Designing a nanobody against a DUF402 domain-containing protein

The target was a DUF402 domain-containing protein from Actinomycetes.

Target sequence: MESGAAIRVEMTKWGDRPHWEYDGVYLGSDEHGEWLGFPVGTHYRRPGLDFVATFDGVTLVPAGGAAHLAAFNDERAKAAVYVDMTTPAAWEGHVLRSVDLDLDVVKLQDGTVYLDDEDEFAEHRVAYGYPDDVVAMAEASAASVLAAVTQGAAPYDGSAERWLGELALRRR

Starting nanobody, numbered sequentially along the chain: QVQLVESGGGLVQAGGSLRLSCAASGSISFKAVRGWYRQAPGKQRELVAAIIGNIIIKYADSVKGRFTLSRDNAKNTVYLQMNSLKPEDTAVYYCNVESYRSYWGQGTQVTVSS

Predicted structure:
Amino acid sequence: MESGAAIRVEMTKWGDRPHWEYDGVYLGSDEHGEWLGFPVGTHYRRPGLDFVATFDGVTLVPAGGAAHLAAFNDERAKAAVYVDMTTPAAWEGHVLRSVDLDLDVVKLQDGTVYLDDEDEFAEHRVAYGYPDDVVAMAEASAASVLAAVTQGAAPYDGSAERWLGELALRRR
Amino acid sequence: QVQLVESGGGLVQAGGSLRLSCAASGSISFKAVRGWYRQAPGKQRELVAAIIGNIIIKYADSVKGRFTLSRDNAKNTVYLQMNSLKPEDTAVYYCNVESYRSYWGQGTQVTVSS
């Protein structure tokens, strides 16, 4: 996929339940995976909620089919890093699809890191009927990501700064 | 579970100001929508203001320019600054947190006299 190509993210909850949809740009790839850009003005939409971002963000689609999507935001966002635990994302043309599995790792601008939405995950694994292997995948990914973000291990070591810079230049 | 406690309501003359506070206890999802609704006697509850993260996503048209929504993350508290109050602002004001579940405070009365 060429740099600057328009892309769409279509997230669902388990069972094809509609979730977040938004449009962005393909920035490129590196050893960590593929990088997508979502500039100020990106319109995030889900059933019952719309908003327009006031910050730039880039999202890493990890190489090797990892069970998360990692967002890195500029200083205007409340979270510097926001990582969704998901099924491995897949491209269908220029549409990236993945299932949100509720658990999130959050790093705030002050450096505070925590695991979020454990109660939502506990409810949905029963209500939506997550298979045991999906539960295990989500929990393992959350633990690994939480550790990596807390330690500043790659790609949480500043690797996103290049891509935020490229996004900022493209906004012109 | 999340518990929400409103404070700051009361009686005020038209043109006056009040600041409502909503303190939350318990864990709130990062992506939760937080805000204020109000309900006047005999009317349906209406959205007044809402915030997600640090982005204001809504003010009711009737309060724009007079009310300001803000948050203090350290205190896990959301504020509604209400200026230039009018008698039609008289209502019970409810704090709300919307995530995969909906949480409500018990409400605080605001009465604006002519």
């Amino acid at each position: 996929m060429e740099s600057g190509a328009a892309i769409r993210v279509e997230m669902t909850k388990w069972g094809d339940r509609p979730h977040w949809e938004y449009d962005g740009v393909y920035l490129g790839s590196d050893e960590h995976g593929e990088w997508l850009g979502f500039p100020v003005g990106t319109h995030y939409r889900r059933p019952g909620l719309d908003f327009v971002a006031t910050f730039d963000g880039v999202t890493l689609v990890p190489a090797g089919g990892a069970a998360h999507l990692a967002a890195f935001n500029d200083e205007r966002a409340k979270a510097a890093v926001y990582v969704d635990m998901t099924t491995p994302a897949a491209w269908e043309g220029h549409v990236l699809r993945s299932v949100d599995l509720d658990l999130d790792v959050v790093k705030l601008q002050d450096g505070t890191v925590y695991l979020d939405d454990e109660d939502e995950f506990a409810e949905h694994r029963v209500a939506y009927g997550y298979p045991d292997d999906v539960v295990a995948m989500a929990e393992a990914s959350a633990a690994s990501v939480l550790a990596a973000v807390t330690q500043g291990a790659a790609p949480y070591d500043g690797s996103a700064e290049r891509w935020l810079g490229e996004l900022a230049l493209r906004r012109r | 579970q999340v518990q929400l406690v409103e404070s700051g309501g009361g009686l005020v003359q038209a043109g006056g100001s009040l600041r409502l506070s909503c303190a939350a206890s318990g864990s709130i999802s990062f992506k939760a929508v937080r805000g204020w609704y109000r309900q006047a006697p005999g009317k349906q509850r209406e959205l007044v203001a809402a915030i997600i993260g640090n982005i204001i996503i809504k003010y009711a048209d009737s309060v724009k320019g007079r009310f300001t929504l803000s948050r203090d993350n350290a205190k896990n508290t959301v504020y509604l600054q209400m200026n230039s109050l009018k008698p039609e602002d008289t209502a019970v004001y409810y704090c709300n947190v919307e995530s995969y579940r909906s949480y409500w405070g018990q409400g605080t009365q605001v009465t604006v006299s002519s």

All structures and binding effects here are model predictions, and experiments might show something different.

The first mutant, Ile28→Asn + Asn54→Asp, was predicted to be very damaging relative to the starting nanobody, which stayed the baseline. Ile28 in CDR1 had only grazed the target's Asp116, while Asn54 in CDR2 had hydrogen-bonded to the backbone of target Arg76 and rested against Lys78. Aspartate lacks asparagine's side-chain hydrogen-bond donor, which may have mattered, but the mutant had no reliable modelled placement to inspect.

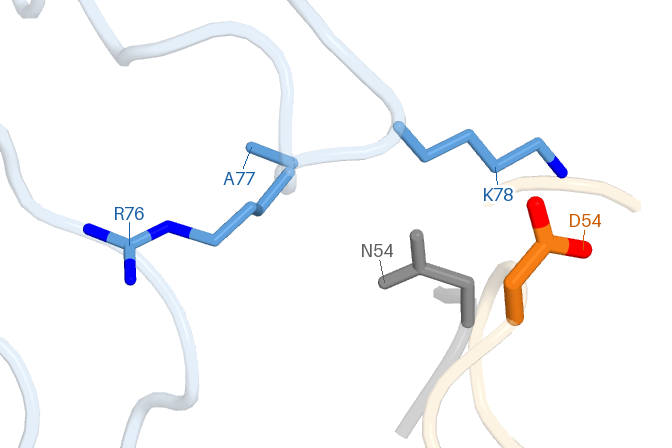
Asn54→Asp laid onto the earlier pose near target Arg76 and Lys78, with the old side chain gray, the new one orange and target residues blue. Dashes in these pictures mark polar contacts in a single prediction; the text follows the consensus of the predictions, so the two can differ.

With Asn54→Asp + Ile57→Leu, predicted affinity was lower. Asp54 still lay against the target's Lys78, but the hydrogen bond to Arg76 was gone. Leu57, also in CDR2, kept isoleucine's contact with target Phe51 and reached Leu49 as well, while the binder's Ile55 lost Thr54 and Phe55. The extra hydrophobic contact apparently did not make up for a loosening elsewhere in the loop.

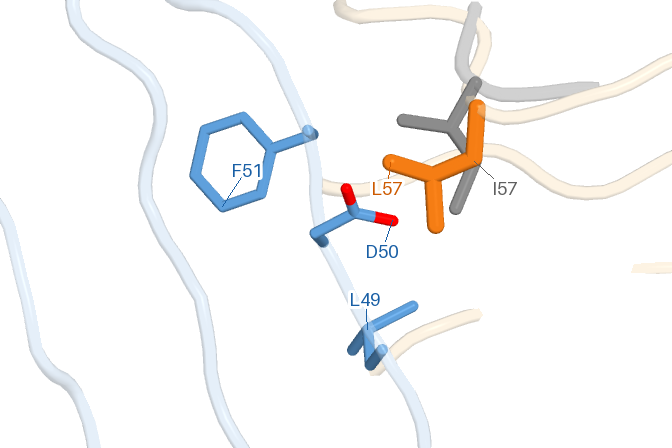
Ile57→Leu beside target Leu49, Asp50 and Phe51.

Ser29→Tyr + Tyr100→His had a strongly negative predicted effect. In the baseline, Ser29 in CDR1 hydrogen-bonded to the target's Asp117, and Tyr100 in CDR3 hydrogen-bonded to Asp119 while lying along a helix at Asp119, Glu120 and Glu123. The mutant could not be placed with confidence. Both changes moved or removed a hydroxyl that had served a carboxylate, so either could have been responsible.

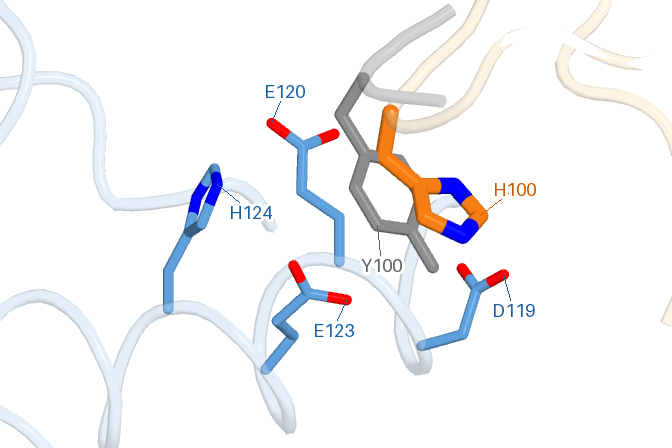
Tyr100→His laid onto the earlier pose near target Asp119, Glu120 and Glu123.

Lys31→Arg + Ile55→Phe was predicted to be very harmful. Arg31 in CDR1 preserved lysine's packing against the target's Tyr82 and added a salt bridge to Asp84. Phe55 in the binder kept isoleucine's contacts with target Thr54 and Phe55 but lost Phe51. A rigid ring may have fitted this spot less well than a branched chain, though the contacts hardly explain so large a drop.

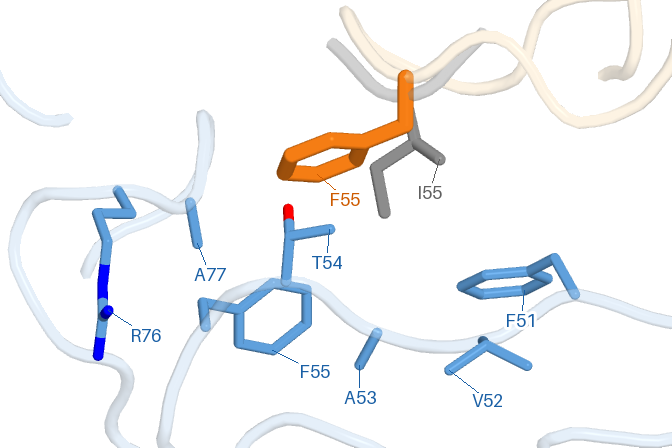
Ile55→Phe near target Phe51, Thr54 and Phe55.

Predicted affinity was much lower for Gly53→Pro + Arg101→Tyr, and no dependable binding geometry emerged. Gly53 in CDR2 had just brushed the target's Lys78, and Arg101 in CDR3 had formed a salt bridge with Glu123. Tyrosine cannot supply that positive charge, and proline restricts a backbone that glycine leaves flexible. Either cost is plausible.

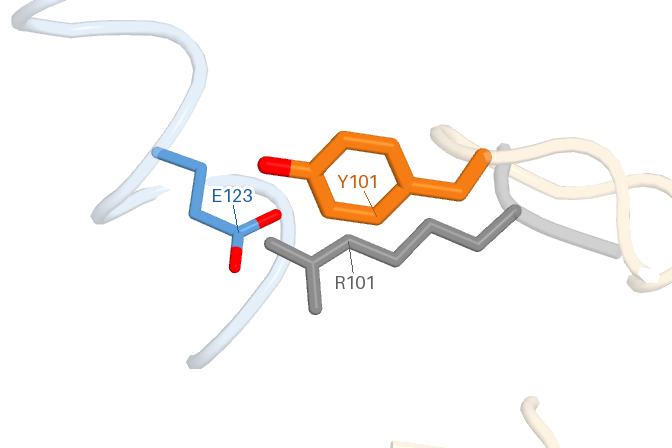
Arg101→Tyr beside target Glu123.

Ile55→Val + Ile57→Leu was predicted to be highly damaging. Leu57 again added the target's Leu49 to its contact with Phe51. Valine, however, made only glancing contact with Phe51, Val52 and Thr54, where Ile55 had sat firmly against Phe51, Thr54 and Phe55. Valine is just one carbon smaller, but that reach may have been needed to meet the target's surface.

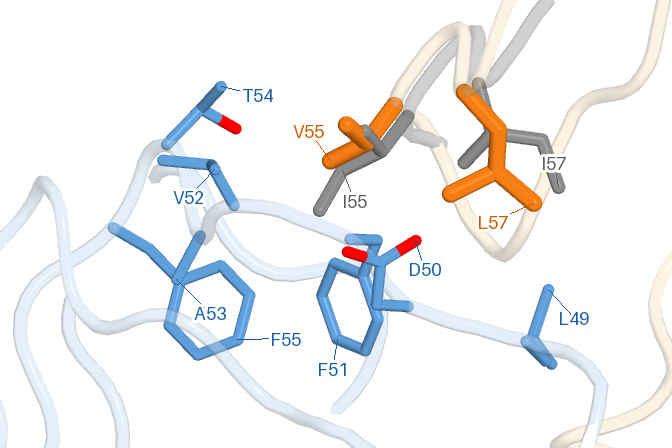
Ile55→Val + Ile57→Leu near target Leu49, Phe51, Thr54 and Phe55.

For Val33→Leu + Tyr100→Asn, the predicted effect was strongly negative, and the binder's position was uncertain. Val33 in CDR1 had made a hydrophobic contact with the target's Leu49, which a longer side chain might crowd. Asparagine can donate hydrogen bonds, but it has neither tyrosine's reach toward target Asp119 nor its broad face to lay against the helix.

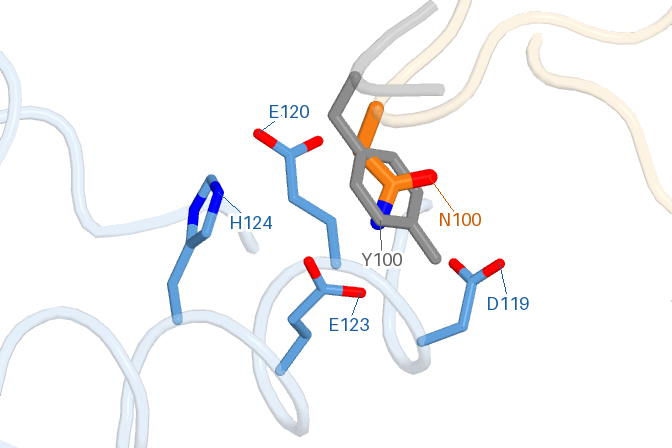
Tyr100→Asn laid onto the earlier pose near target Asp119, Glu120 and Glu123.

Ser29→Lys + Lys31→Leu gave much lower predicted affinity, with no trustworthy model of the complex. Ser29 had bonded to the target's Asp117, and Lys31 had lain against Tyr82. The pair moved a positive charge two positions along CDR1 without altering the net charge. This suggests that, beside an acidic surface, the placement and size of a side chain matter as well as its charge.

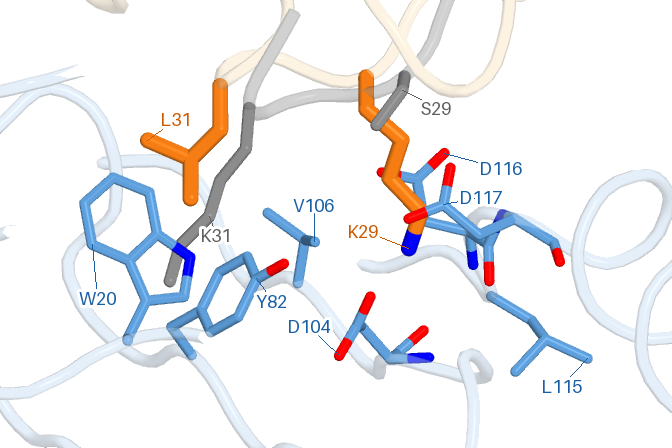
Ser29→Lys + Lys31→Leu laid onto the earlier pose near target Tyr82, Asp104 and Asp117.

Ile28→Met + Ile55→His was predicted to be very harmful. Ile28 had made only marginal contact with the target's Asp116, whereas Ile55 had been seated against Phe51, Thr54 and Phe55. A polar imidazole would be a poor substitute on that largely hydrophobic patch. With no convincing placement for the mutant, though, a role for position 28 in shaping CDR1 could not be excluded.

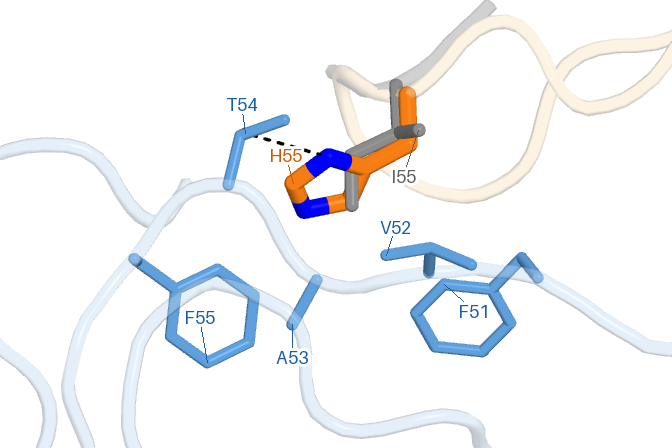
Ile55→His near target Phe51, Thr54 and Phe55.

The predicted effect of Phe30→Val + Ile55→Asn was also strongly negative, leaving no credible bound arrangement. Phe30 in CDR1 had nestled among the target's Lys78, Ala79, Tyr82, Val106 and Leu108, with its backbone hydrogen-bonded to Asp116. Valine would probably leave much of that pocket empty, while Asn55 would bring an amide to the aromatic surface that isoleucine had covered.

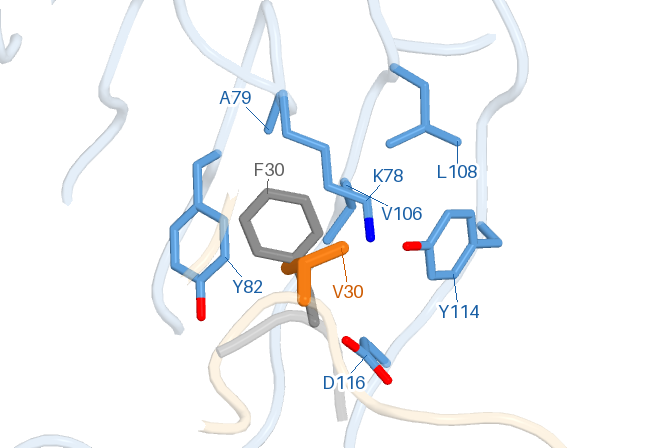
Phe30→Val among target Lys78, Ala79, Tyr82, Val106 and Leu108.

Asn54→Arg + Ile55→Asp was predicted to be severely damaging. The original residues had engaged the target's Arg76 and Lys78 and the patch around Phe51, respectively, but the mutant's contacts could not be established. Arginine would bring positive charge close to basic residues, and aspartate would be costly to strip of water against hydrophobic ones.

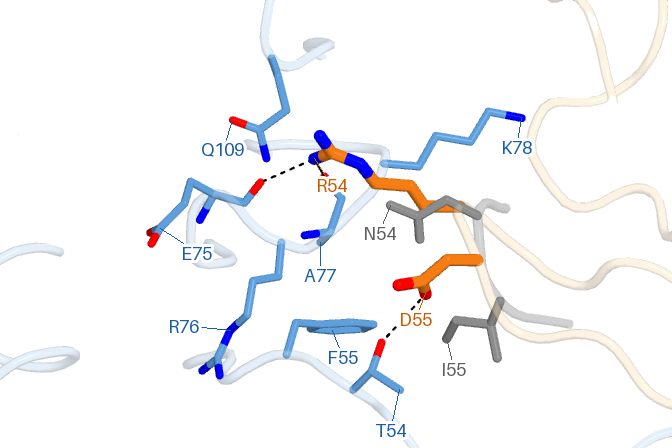
Asn54→Arg + Ile55→Asp near target Thr54, Phe55, Arg76 and Lys78.

Gly53→Phe + Lys58→Asn was predicted to be advantageous and became the baseline. Where glycine had scarcely reached the target's Lys78, the new ring packed against both Lys78 and Phe51. Position 58 in CDR2 had no persistent target contact before or after, so added nonpolar packing at 53 is the likelier explanation, although neither change was tested alone. Asn54 lost its hydrogen bond to the Arg76 backbone, suggesting that this bond was dispensable.

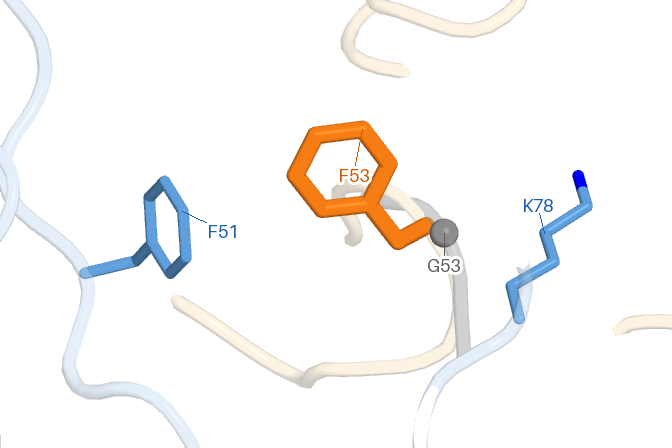
Gly53→Phe beside target Phe51 and Lys78.

Against this new baseline, Ser29→His + Ile55→Ser had much lower predicted affinity and could not be positioned reliably. Ser29 had still bonded to the target's Asp117, and Ile55 had packed against Phi51 and Thr54. Histidine may have been too bulky to reproduce serine's bond, and serine offers little nonpolar surface in place of isoleucine.

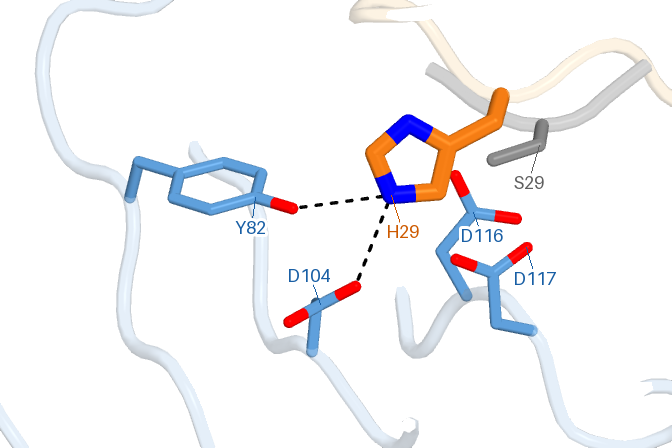
Ser29→His near target Tyr82, Asp104, Asp116 and Asp117.

Phe53→Tyr + Ile55→Val was predicted to be harmful. Both new residues kept contact with the target's Phe51, but Tyr53 lost Lys78 and Val55 lost Thr54. Even these conservative changes thinned the CDR2 interface, and the shorter reach of valine echoed its earlier appearance at this position.

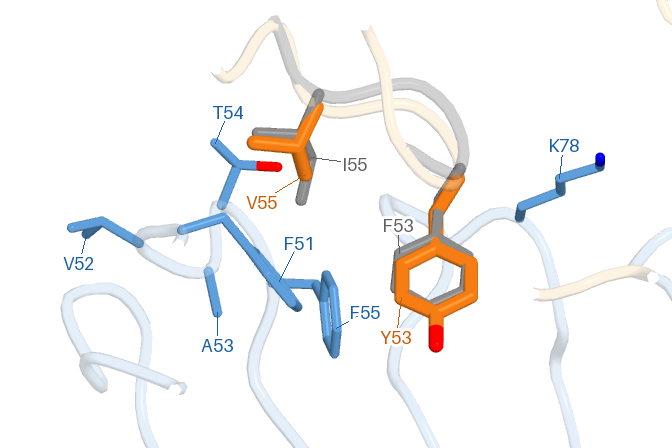
Phe53→Tyr + Ile55→Val near target Phe51, Thr54 and Lys78.

Phe30→Asp + Asn54→Thr had a large negative predicted effect, and the complex was too uncertain to read. Asn54 had by then only rested on the target's Lys78, while Phe30 still occupied the pocket lined by Tyr82, Val106 and Leu108. Putting a small, charged group in that hydrophobic site, near target Asp116, seems the more probable cause.

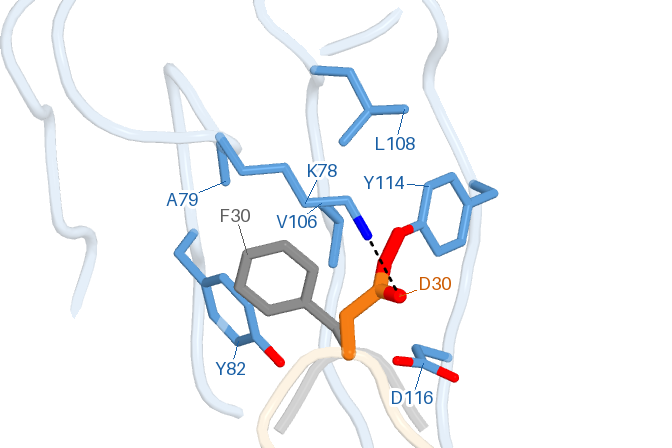
Phe30→Asp among target Tyr82, Val106, Leu108 and Asp116.

Predicted affinity was higher with Ile52→Phe + Ile56→Met, and this mutant became the baseline. In CDR2, Phe52 kept isoleucine's contact with the target's Phe51 and added Trp20. Ile56 had made no lasting contact, but the long, flexible Met56 packed against Tyr44, Phe51, Val52, Ala53 and Phe55.

The surrounding interface shifted too. The binder's Val33 and Ala50 gained contact with target Phe51, and Lys31 gained a salt bridge to Glu120. Meanwhile the binder's Phe53 left Phe51 and Lys78, and Ile55 also left Phe51. Broader coverage of the hydrophobic surface probably explains the gain, but it belongs to the pair of changes together.

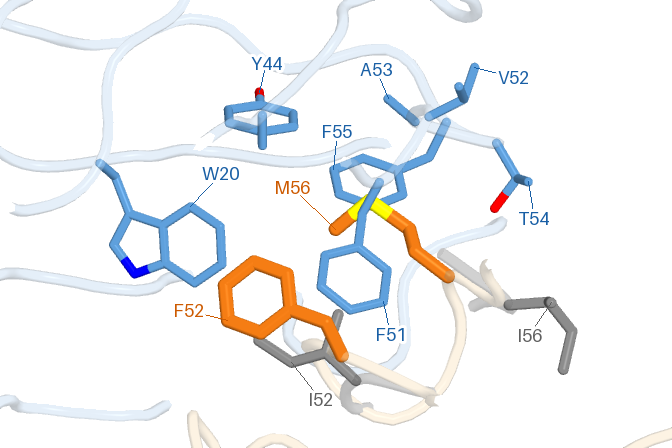
Ile52→Phe + Ile56→Met, with the old binder laid onto the new pose, near target Trp20, Tyr44, Phe51 and Phe55.

Asn54→Trp + Ile57→Lys was predicted to be tolerated, with about the same affinity, and was not carried forward. Trp54 kept asparagine's contact with the target's Lys78 and extended to Leu108. Lys57 only skimmed Phe51, as Ile57 did in this baseline. Both positions seemed permissive here, unless a gain at one masked a loss at the other.

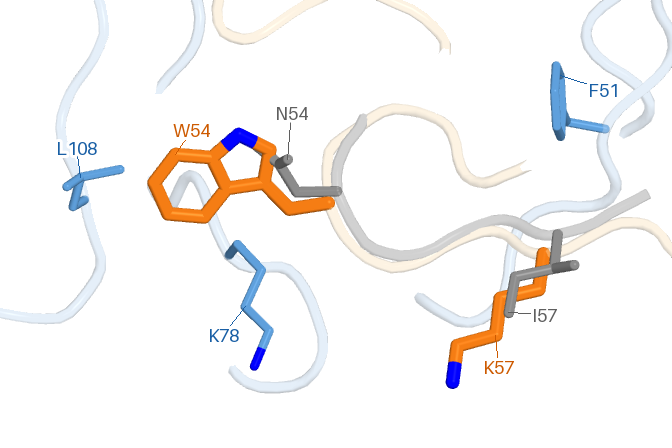
Asn54→Trp + Ile57→Lys near target Phe51, Lys78 and Leu108.

The best design overall therefore carried Ile52→Phe + Gly53→Phe + Ile56→Met + Lys58→Asn, all in CDR2. Its predicted affinity was far higher than that of the starting nanobody, and its interface was modelled with confidence.

Final sequence: QVQLVESGGGLVQAGGSLRLSCAASGSISFKAVRGWYRQAPGKQRELVAAIFFNIMINYADSVKGRFTLSRDNAKNTVYLQMNSLKPEDTAVYYCNVESYRSYWGQGTQVTVSS

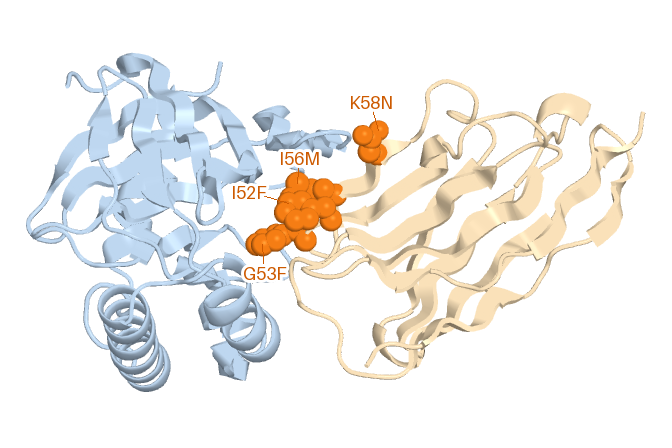
The whole final complex, with the target pale blue, the binder pale orange and side chains that differ from the start as orange spheres.

For this target, the predictions favored broad hydrophobic coverage around Phe51. Aromatic side chains at binder positions 52 and 53 and a long nonpolar one at 56 supplied it: Phe52 met Trp20 and Phe51, Phe53 settled against Phe55, Ala79 and Tyr82, and Met56 spanned Tyr44, Phe51 and Phe55. The binder's Val33, Ala50 and Ile55 filled in around them, and Asn58 came to hydrogen-bond with the backbone of target Asp50. In CDR1, the large ring of Phe30 suited the pocket formed by target Tyr82, Val106 and Leu108.

The target's acidic residues were met by hydrogen-bond donors and well-placed positive charges. The binder's Ser29 bonded to Asp117, Tyr100 to Asp119 and Arg101 to Glu123, while Lys31 formed salt bridges with Asp100, Asp104, Asp117 and Glu120 despite the nearby positive charge of target Lys13.

The predictions argued against small or charged residues at binder position 30, against replacing Ile55 with smaller, polar or aromatic ones, and against disturbing the polar partners at 29, 31, 100 and 101. Because changes always came in pairs, these warnings are inferences about single positions. Positions 54 and 57 appeared to allow variety in the final interface, and the gains came from mutants that added nonpolar bulk in CDR2 while leaving CDR1 and CDR3 unchanged.